Tuning a nanobody against a halobacterial DUF5783 protein

The starting design is a nanobody of 121 residues that sits against a mostly helical face of a DUF5783 family protein from Halobacteria. No binder described here has been made or assayed, so all structures and binding effects are predictions.

Target sequence: MATFDPEKFEDKYVHYFPELQRAYKNAFNRINEQYDSTLVHAIDQQVLNESEPFYEEGEFRIELPDDPYDRITGVVVEEEQFETVLEAHIEAIEAELERVFNI

Starting nanobody: QVQLVESGGGLVQAGGSLRLSCAASGFTFPIAAMHWYRQAPGKEREWVAAINTGTGRTHYADSVKGRFTISRDNAKNTVYLQMNSLKPEDTAVYYCNVRARPKSSGPSQYWGQGTQVTVSA

Here is the predicted structure of the unmutated complex.
């Protein structure tokens, strides 16, 4: 049973690719069931596609690209609703990363 | 559409060298890591080497350390495997594997069609 190694997470796409896939997939599926699917897909493809997970000071953190709301095209959504769904999606990813790595 | 094209395989005598290439095209998002795998007849696919395309950090299987070198040319989206001091047990189909940053439900990976390497005694 593999133990999470923060130094290996600095090269996460080499060392932890299956774990990343599982965490992101599970988070997406959960959020997609709770919120408007068109918006969830847009956020995933147009915002989170340019995000990066980090592990810092004992916690996972998802770094977002600049101006996330301004990146959305093809979907009409108010900024408040966008922010609500984006925040929920980020929190789901962070939670799934903790779950997958048993921390 | 995503394409991975391996080349450089062939027949070589033991002790010889070959250089494999894997050219990646059709990606609309960053490639995070590139890997080489190999599969000999009747055996399971085996990991050989990896490179982080951002940092250039490399990793090798114990069986190839000191003999194989992975490198990249980010301008061409191409990864190379320099194989020196080849042995008959290196005979296999070599596959390129690309791992991309998150896209639609998270990170995705892609495989090439493979290139045959045959090392004769």
């Amino acid at each position: 049973m593999a133990t999470f190694d923060p130094e290996k997470f600095e090269d996460k796409y080499v060392h932890y690719f299956p774990e990343l896939q599982r965490a992101y997939k599970n988070a997406f599926n959960r959020i997609n069931e709770q919120y408007d699917s068109t918006l969830v897909h847009a956020i995933d493809q147009q915002v989170l596609n340019e995000s990066e997970p980090f592990y810092e000071e004992g916690e996972f953190r998802i770094e977002l690209p600049d101006d996330p709301y301004d990146r959305i095209t093809g979907v009409v959504v108010e900024e408040e609703q966008f922010e609500t769904v984006l925040e929920a999606h980020i929190e789901a990813i962070e939670a799934e990363l903790e779950r997958v790595f048993n921390i | 559409q995503v394409q991975l094209v391996e080349s450089g395989g062939g027949l070589v005598q033991a002790g010889g060298s070959l250089r494999l290439s894997c050219a990646a095209s059709g990606f609309t998002f960053p490639i995070a890591a590139m890997h080489w795998y190999r599969q000999a007849p009747g055996k399971e696919r085996e990991w050989v080497a990896a490179i982080n395309t951002g940092t250039g950090r490399t990793h090798y299987a114990d069986s190839v350390k000191g003999r194989f070198t992975i490198s990249r040319d980010n301008a061409k989206n191409t990864v190379y495997l320099q194989m020196n001091s080849l042995k008959p047990e290196d005979t296999a189909v070599y596959y390129c594997n690309v791992r991309a940053r998150p896209k639609s439900s998270g990170p995705s990976q892609y495989w090439g069609q493979g290139t045959q390497v045959t090392v004769s005694a």

Numbering runs sequentially along each chain, without an antibody scheme. The binder's CDR1 rests on target Tyr13, and CDR2 covers target Asp11, Val14 and His15. CDR3 spans target Tyr13, Phe17, Tyr24, Asp44, Ser51 and Glu52. Every mutation is in the binder, and each mutant is compared with its parent, the best design so far.

The first mutant carries p.Ser105Lys, at a CDR3 serine whose backbone hydrogen-bonds to target Asp44. Introducing it is predicted to leave affinity about the same. The lysine lies against target Phe28 and His41 and hydrogen-bonds to the histidine, apparently an even trade. Ser105 stays.

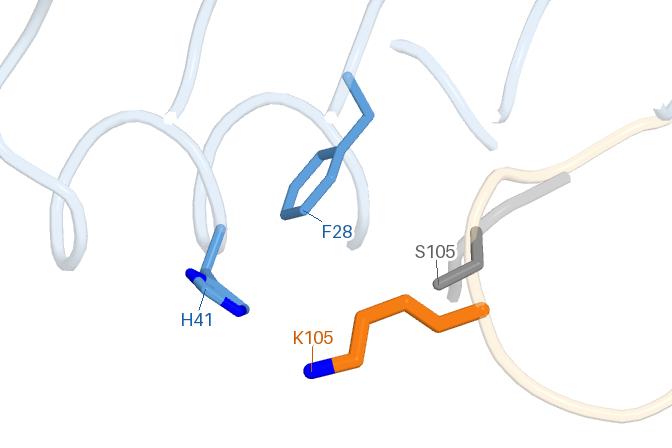
Binder p.Ser105Lys near target Phe28 and His41, with the old binder overlaid on the new pose, the old side chain gray, the new one orange and target residues blue. Here and below, any dashes link polar atoms that lie close in one sampled model; a bond that most other predictions lack is treated as absent in the text.

Next comes p.Arg99Asp, also in CDR3. The arginine hydrogen-bonds to the backbone of target Tyr13 and leans on Phe17. Our model estimates that the mutation diminishes binding, and it finds no reliable pose. A short, negative side chain probably suits neither the backbone carbonyl nor the aromatic ring.

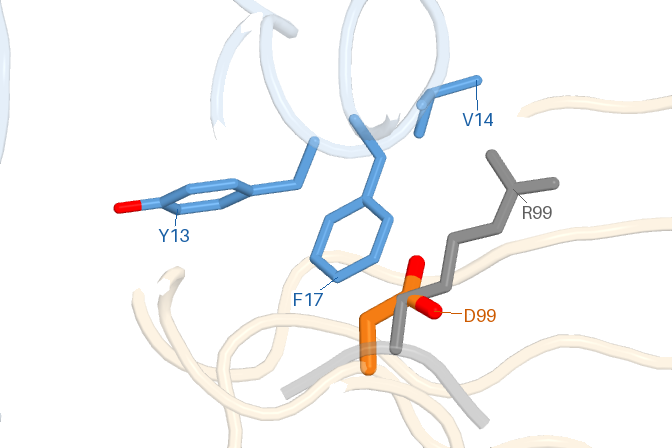
Binder p.Arg99Asp with target Tyr13, Val14 and Phe17.

One mutant pairs p.His59Glu with p.Ser108Val. In CDR2, His59 rests on target Val14 and His15, while Ser108 in CDR3 grazes target Phe17 and Gln21. Relative to the parent, the pair makes an equivalent binder in the prediction. Glu59 hydrogen-bonds to target His15 but brings negative charge near Asp11, Val108 remains peripheral, and binder Pro107 meets target Tyr13. The individual effects cannot be separated, and neither mutation is kept.

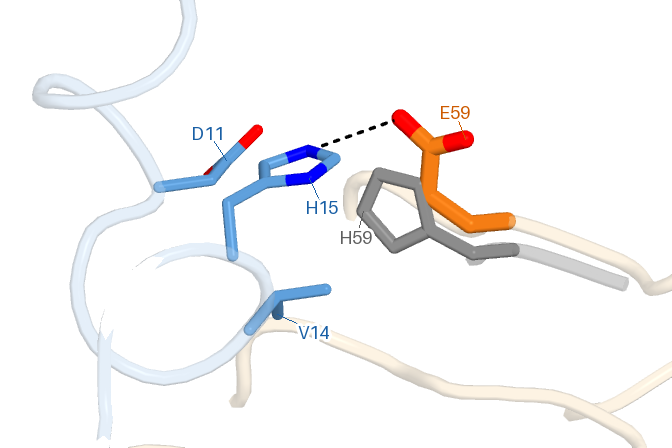
Binder p.His59Glu with target Asp11, Val14 and His15.

The mutation p.Arg99Gly removes the side chain that reaches target Tyr13 and Phe17. Introducing it lowers predicted affinity and leaves the pose uncertain. Glycine adds no negative charge, so losing the arginine seems costly in itself.

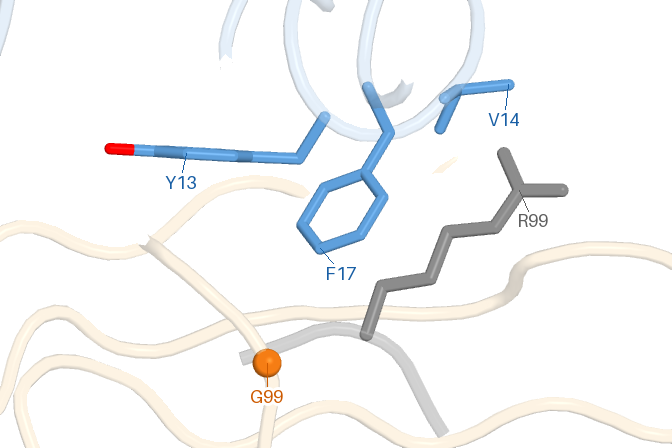
Binder p.Arg99Gly with target Tyr13, Val14 and Phe17.

In CDR3, p.Lys103Arg replaces a lysine that only brushes target Asp44 and Asn49. Our model estimates little change in binding. The arginine settles against Asn49, but one long cation seems as good as the other here. Lys103 stays.

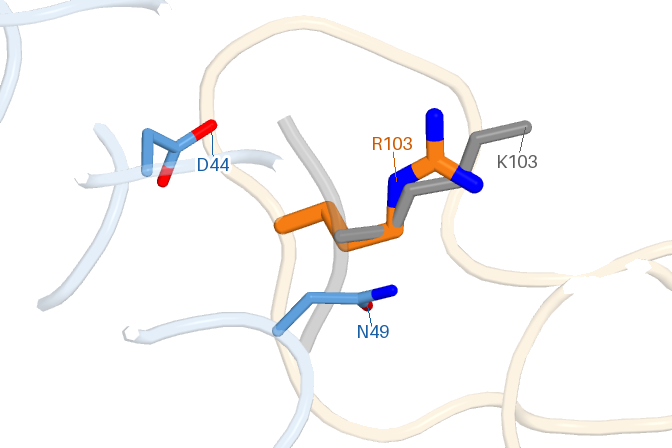
Binder p.Lys103Arg with target Asp44 and Asn49.

Next door, p.Ser104Asp changes a residue whose backbone hydrogen-bonds to target Asp44. The mutant is predicted to bind about as well as the parent. The aspartate loses that bond and only skims target Asp44 and Gln45, so the bond appears dispensable in this parent, which is retained.

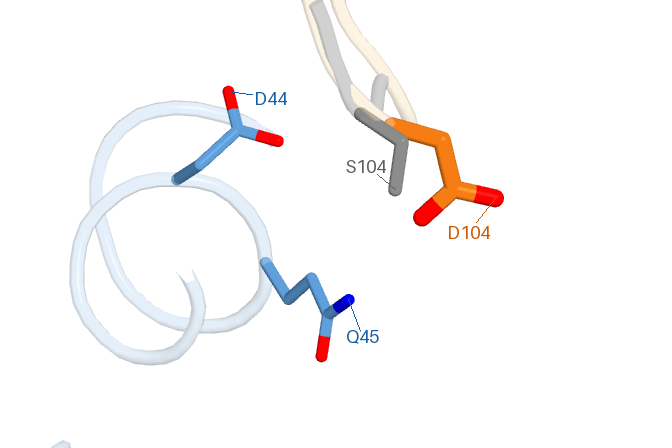
Binder p.Ser104Asp with target Asp44 and Gln45.

With p.Arg99Lys, a different cation takes the place beside the target's Tyr13 backbone and Phe17 ring. Introducing it raises predicted affinity. Lysine keeps the Phe17 contact, and binder His35 in CDR1 now supplies the hydrogen bond to Tyr13. The slimmer side chain may preserve reach and charge while making room for the histidine. This mutant becomes the parent.

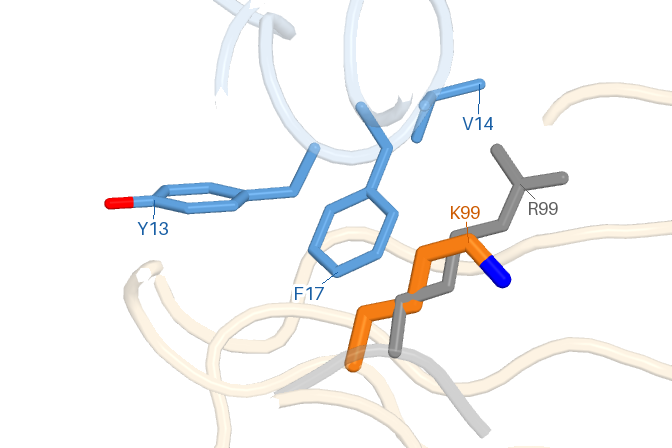
Binder p.Arg99Lys with target Tyr13, Val14 and Phe17.

In CDR2, p.Arg57Tyr replaces an arginine that lies against target Asp11 and forms a salt bridge with it. Our model estimates that binding is essentially unchanged. Tyrosine hardly reaches Asp11, and hydrogen bonds from binder Arg101 to target Ser51 and from binder Ser108 to target Gln21 also disappear. The salt bridge seems to contribute little, though Arg57 stays.

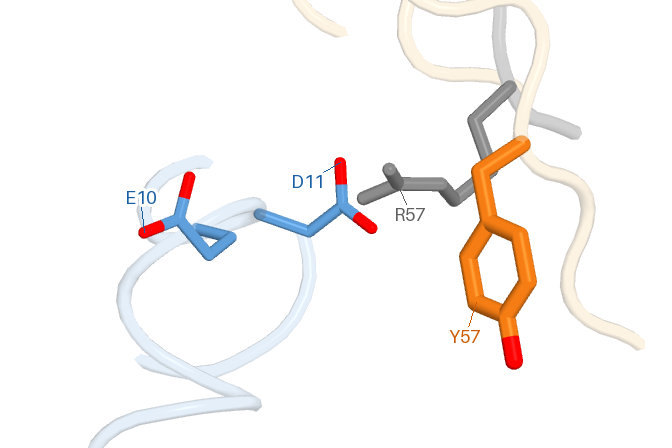
Binder p.Arg57Tyr with target Glu10 and Asp11.

The mutation p.Arg101Asn alters a well-connected CDR3 residue. The arginine lies against target Tyr13, Ser51 and Glu52, hydrogen-bonds to the backbone of Glu50 and Ser51, and forms a salt bridge with Glu52. Relative to the parent, the mutant is a poorer predicted binder, with no dependable pose. Asparagine probably lacks the length and charge to hold this acidic patch.

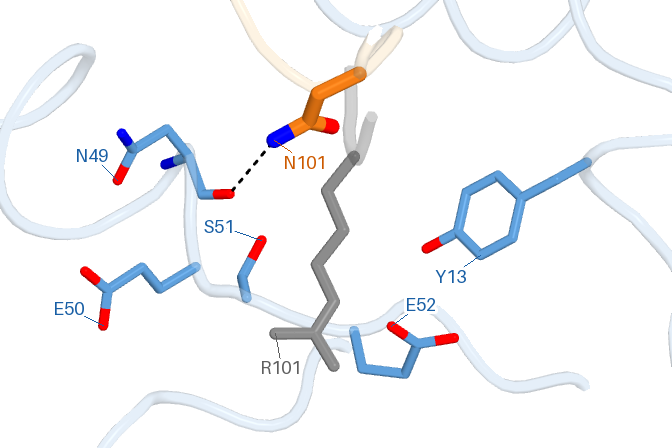
Binder p.Arg101Asn with target Tyr13, Glu50, Ser51 and Glu52.

Back in CDR2, p.Asn52Phe replaces an asparagine that hydrogen-bonds to target Asp11. Introducing it lowers predicted affinity, and the model cannot place the binder with confidence. A bulky, nonpolar ring is likely a poor neighbor for that carboxylate. The parent is unchanged.

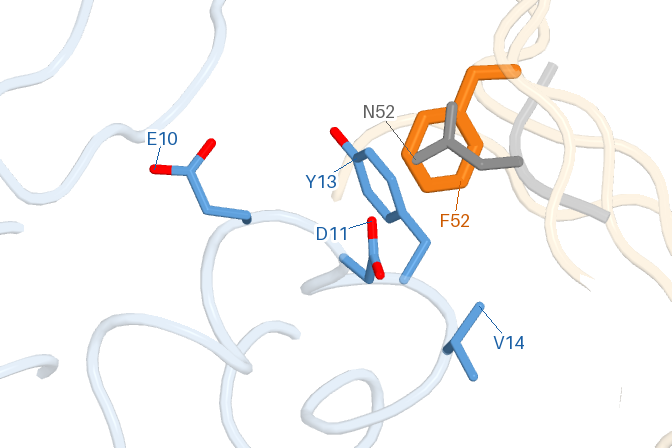
Binder p.Asn52Phe with target Asp11, Tyr13 and Val14.

In the current parent, binder Ser108 hydrogen-bonds to target Gln21, and the next mutant carries p.Ser108Asn. Our model estimates that it boosts binding. Yet the asparagine merely grazes target Phe17, binder Ala32 leaves target Tyr13, and binder Ser104 loses hydrogen bonds to target Tyr24 and Asp44. The contacts do not explain the gain. This mutant becomes the parent.

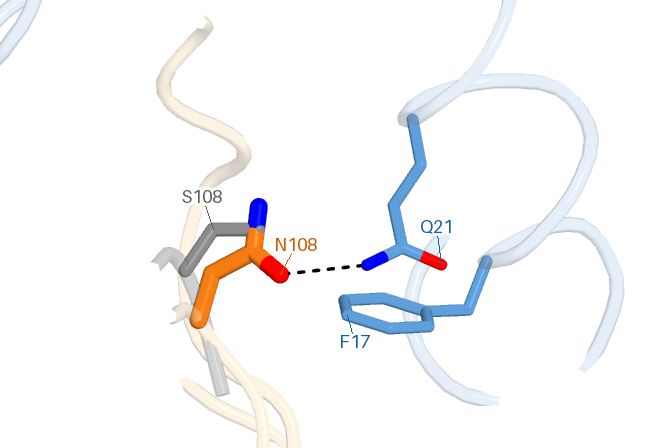
Binder p.Ser108Asn with target Phe17 and Gln21.

The mutation p.Lys99Trp puts a large aromatic group where lysine rests on target Phe17. Relative to the parent, it makes a much poorer predicted binder, with no trustworthy pose. Stacking two rings might look attractive, but this site seems to need a slender, flexible cation. Lys99 stays.

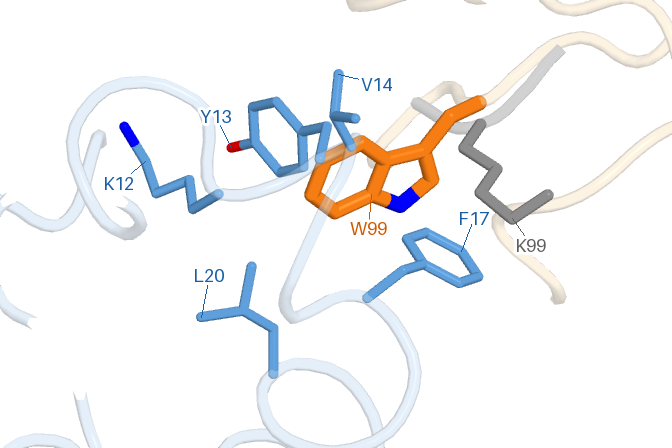
Binder p.Lys99Trp, overlaid on the earlier design's pose, with target Tyr13, Val14 and Phe17.

Another mutant combines p.Asn52Asp and p.Ser104Gly. Binder Asn52 hydrogen-bonds to target Asp11, and Ser104 is now only in faint contact with target Asp44. Introducing both greatly raises predicted affinity. Asp52 sits against Asp11 despite their like charges, and binder Thr55 gains a hydrogen bond to Asp11 as His59 loses one. Gly104 restores the backbone bond to Asp44, while binder Ala32 and Lys103 meet target Tyr13 and Gln45, respectively. Both loops may be seating better, but this mutant alone cannot divide the credit. It becomes the parent.

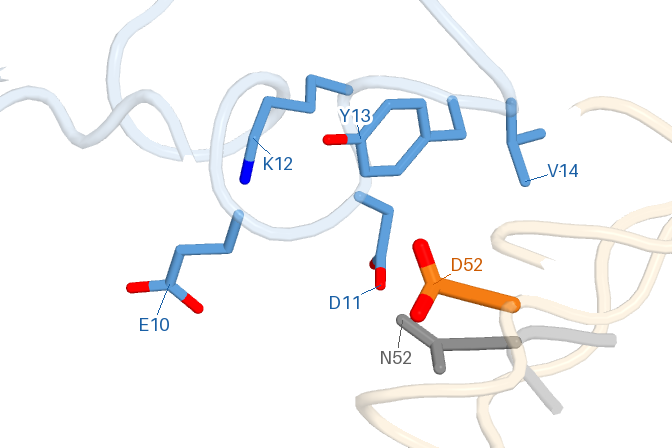
Binder p.Asn52Asp with target Glu10, Asp11 and Tyr13.

With p.Gly104Thr, a branched side chain replaces the glycine whose backbone bonds to target Asp44. Our model estimates that it diminishes binding. Threonine makes only glancing contact with target Asp44 and Gln45, binder Lys103 and Ser105 lose interactions with Gln45, and binder His59 shifts from packing against target Asp11 to hydrogen-bonding with it. Since aspartate was tolerated in place of serine earlier, the likely cost is a loop shape that glycine allows. Gly104 stays.

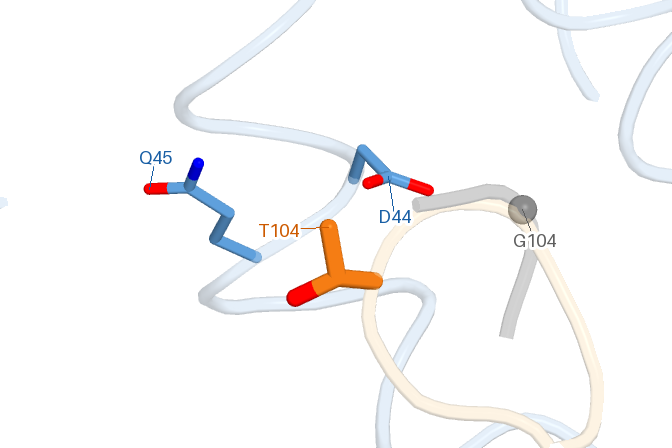
Binder p.Gly104Thr near target Asp44 and Gln45, with the old binder overlaid on the new pose.

The reversion p.Asp52Asn removes the negative charge pressed against target Asp11 while retaining Gly104. Relative to the parent, it makes a poorer predicted binder. Asparagine only skims target Asp11 and Tyr13. Binder Thr55 loses its bond to Asp11 and Ala33 leaves Tyr13, though binder Pro30 reaches target Glu50. This isolates a contribution from Asp52, perhaps through the shape of CDR2, and the aspartate stays.

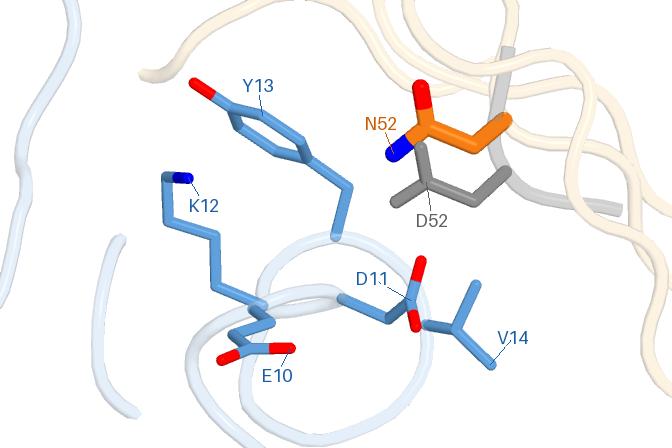
Binder p.Asp52Asn with target Asp11 and Tyr13.

The mutation p.Arg57Ser shortens a residue that now forms salt bridges with both target Glu10 and Asp11. Introducing it keeps predicted affinity about level. Serine offers a hydrogen bond to Asp11 instead. As with tyrosine, the salt bridges appear optional, perhaps because water competes for them. The parent keeps Arg57.

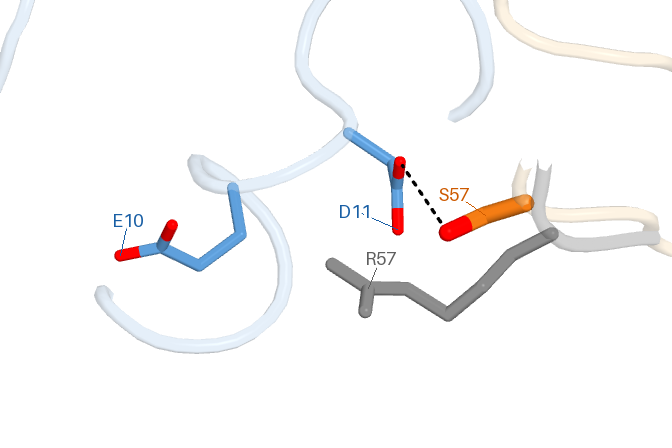
Binder p.Arg57Ser with target Glu10 and Asp11.

With p.Asp52Glu, the binder's acid beside target Asp11 grows by one carbon. Our model estimates no real change in binding. Glutamate also lies against Asp11, although the Ala33 and Thr55 contacts again vanish, along with the bridge from binder Arg57 to target Glu10. The carboxylate therefore seems to matter more than those contacts, for reasons the structure leaves unclear. Asp52 stays.

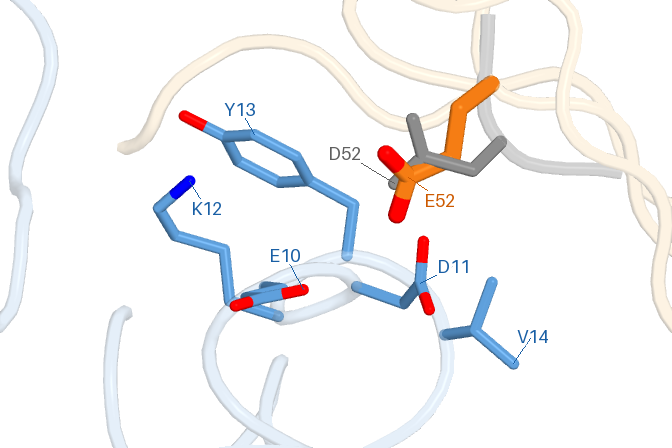
Binder p.Asp52Glu with target Glu10, Asp11 and Tyr13.

The mutation p.Arg101Lys changes the cation that lies on target Tyr13, bonds to the Glu50 backbone and pairs with Glu52. Relative to the parent, it makes a poorer predicted binder. Lysine retains only the salt bridge. Binder Pro102 leaves target Leu20 and Lys103 leaves target Gln45 and Asn49, despite new contacts from binder Pro107 and His59. Charge alone seems insufficient, as arginine's flat guanidinium group can pack and donate several hydrogen bonds at once. Arg101 stays.

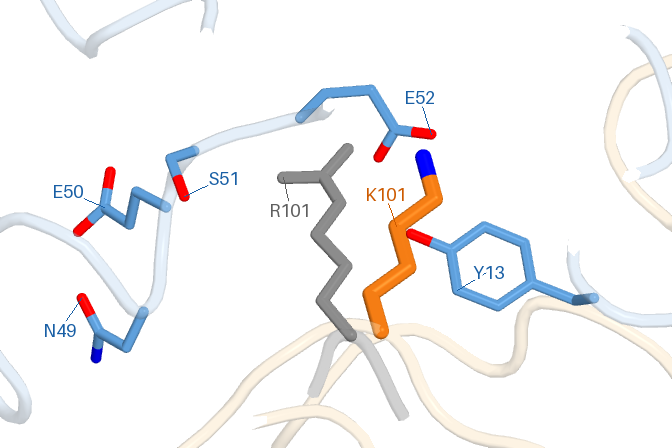
Binder p.Arg101Lys with target Tyr13, Glu50 and Glu52.

The best design overall carries p.Asn52Asp, p.Arg99Lys, p.Ser104Gly and p.Ser108Asn. It is predicted to bind far better than the start, with moderate confidence in the modelled interface.

Final nanobody: QVQLVESGGGLVQAGGSLRLSCAASGFTFPIAAMHWYRQAPGKEREWVAAIDTGTGRTHYADSVKGRFTISRDNAKNTVYLQMNSLKPEDTAVYYCNVKARPKGSGPNQYWGQGTQVTVSA

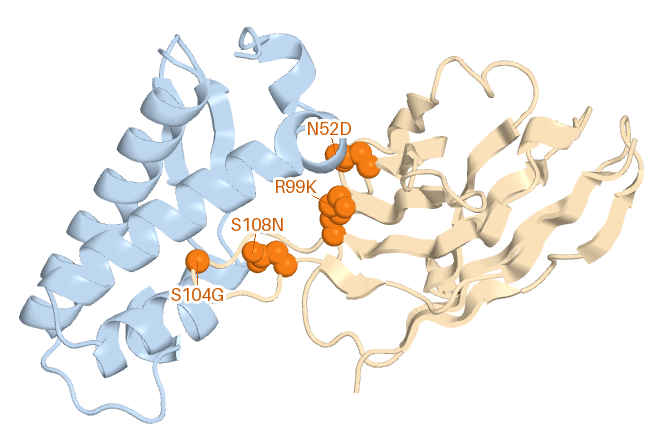
The final complex, with the target pale blue, the binder pale orange and side chains that differ from the start as orange spheres.

The predictions favor a binder that surrounds target Tyr13 and Phe17 while CDR3 reaches Asp44 and Glu52. Binder position 99 does best with a slim lysine against Phe17, and position 101 with an arginine linking Tyr13 to the acidic patch. In CDR2, position 52 prefers aspartate or glutamate, even beside target Asp11. Glycine suits position 104 near target Asp44, and asparagine is favored at 108 near target Phe17 and Gln21. Binder positions 57, 103 and 105 tolerate the substitutions tried, without gain. The changes to avoid are tiny, acidic or bulky aromatic residues at 99, lysine or asparagine in place of Arg101, phenylalanine or a return to asparagine at 52, and threonine in place of Gly104.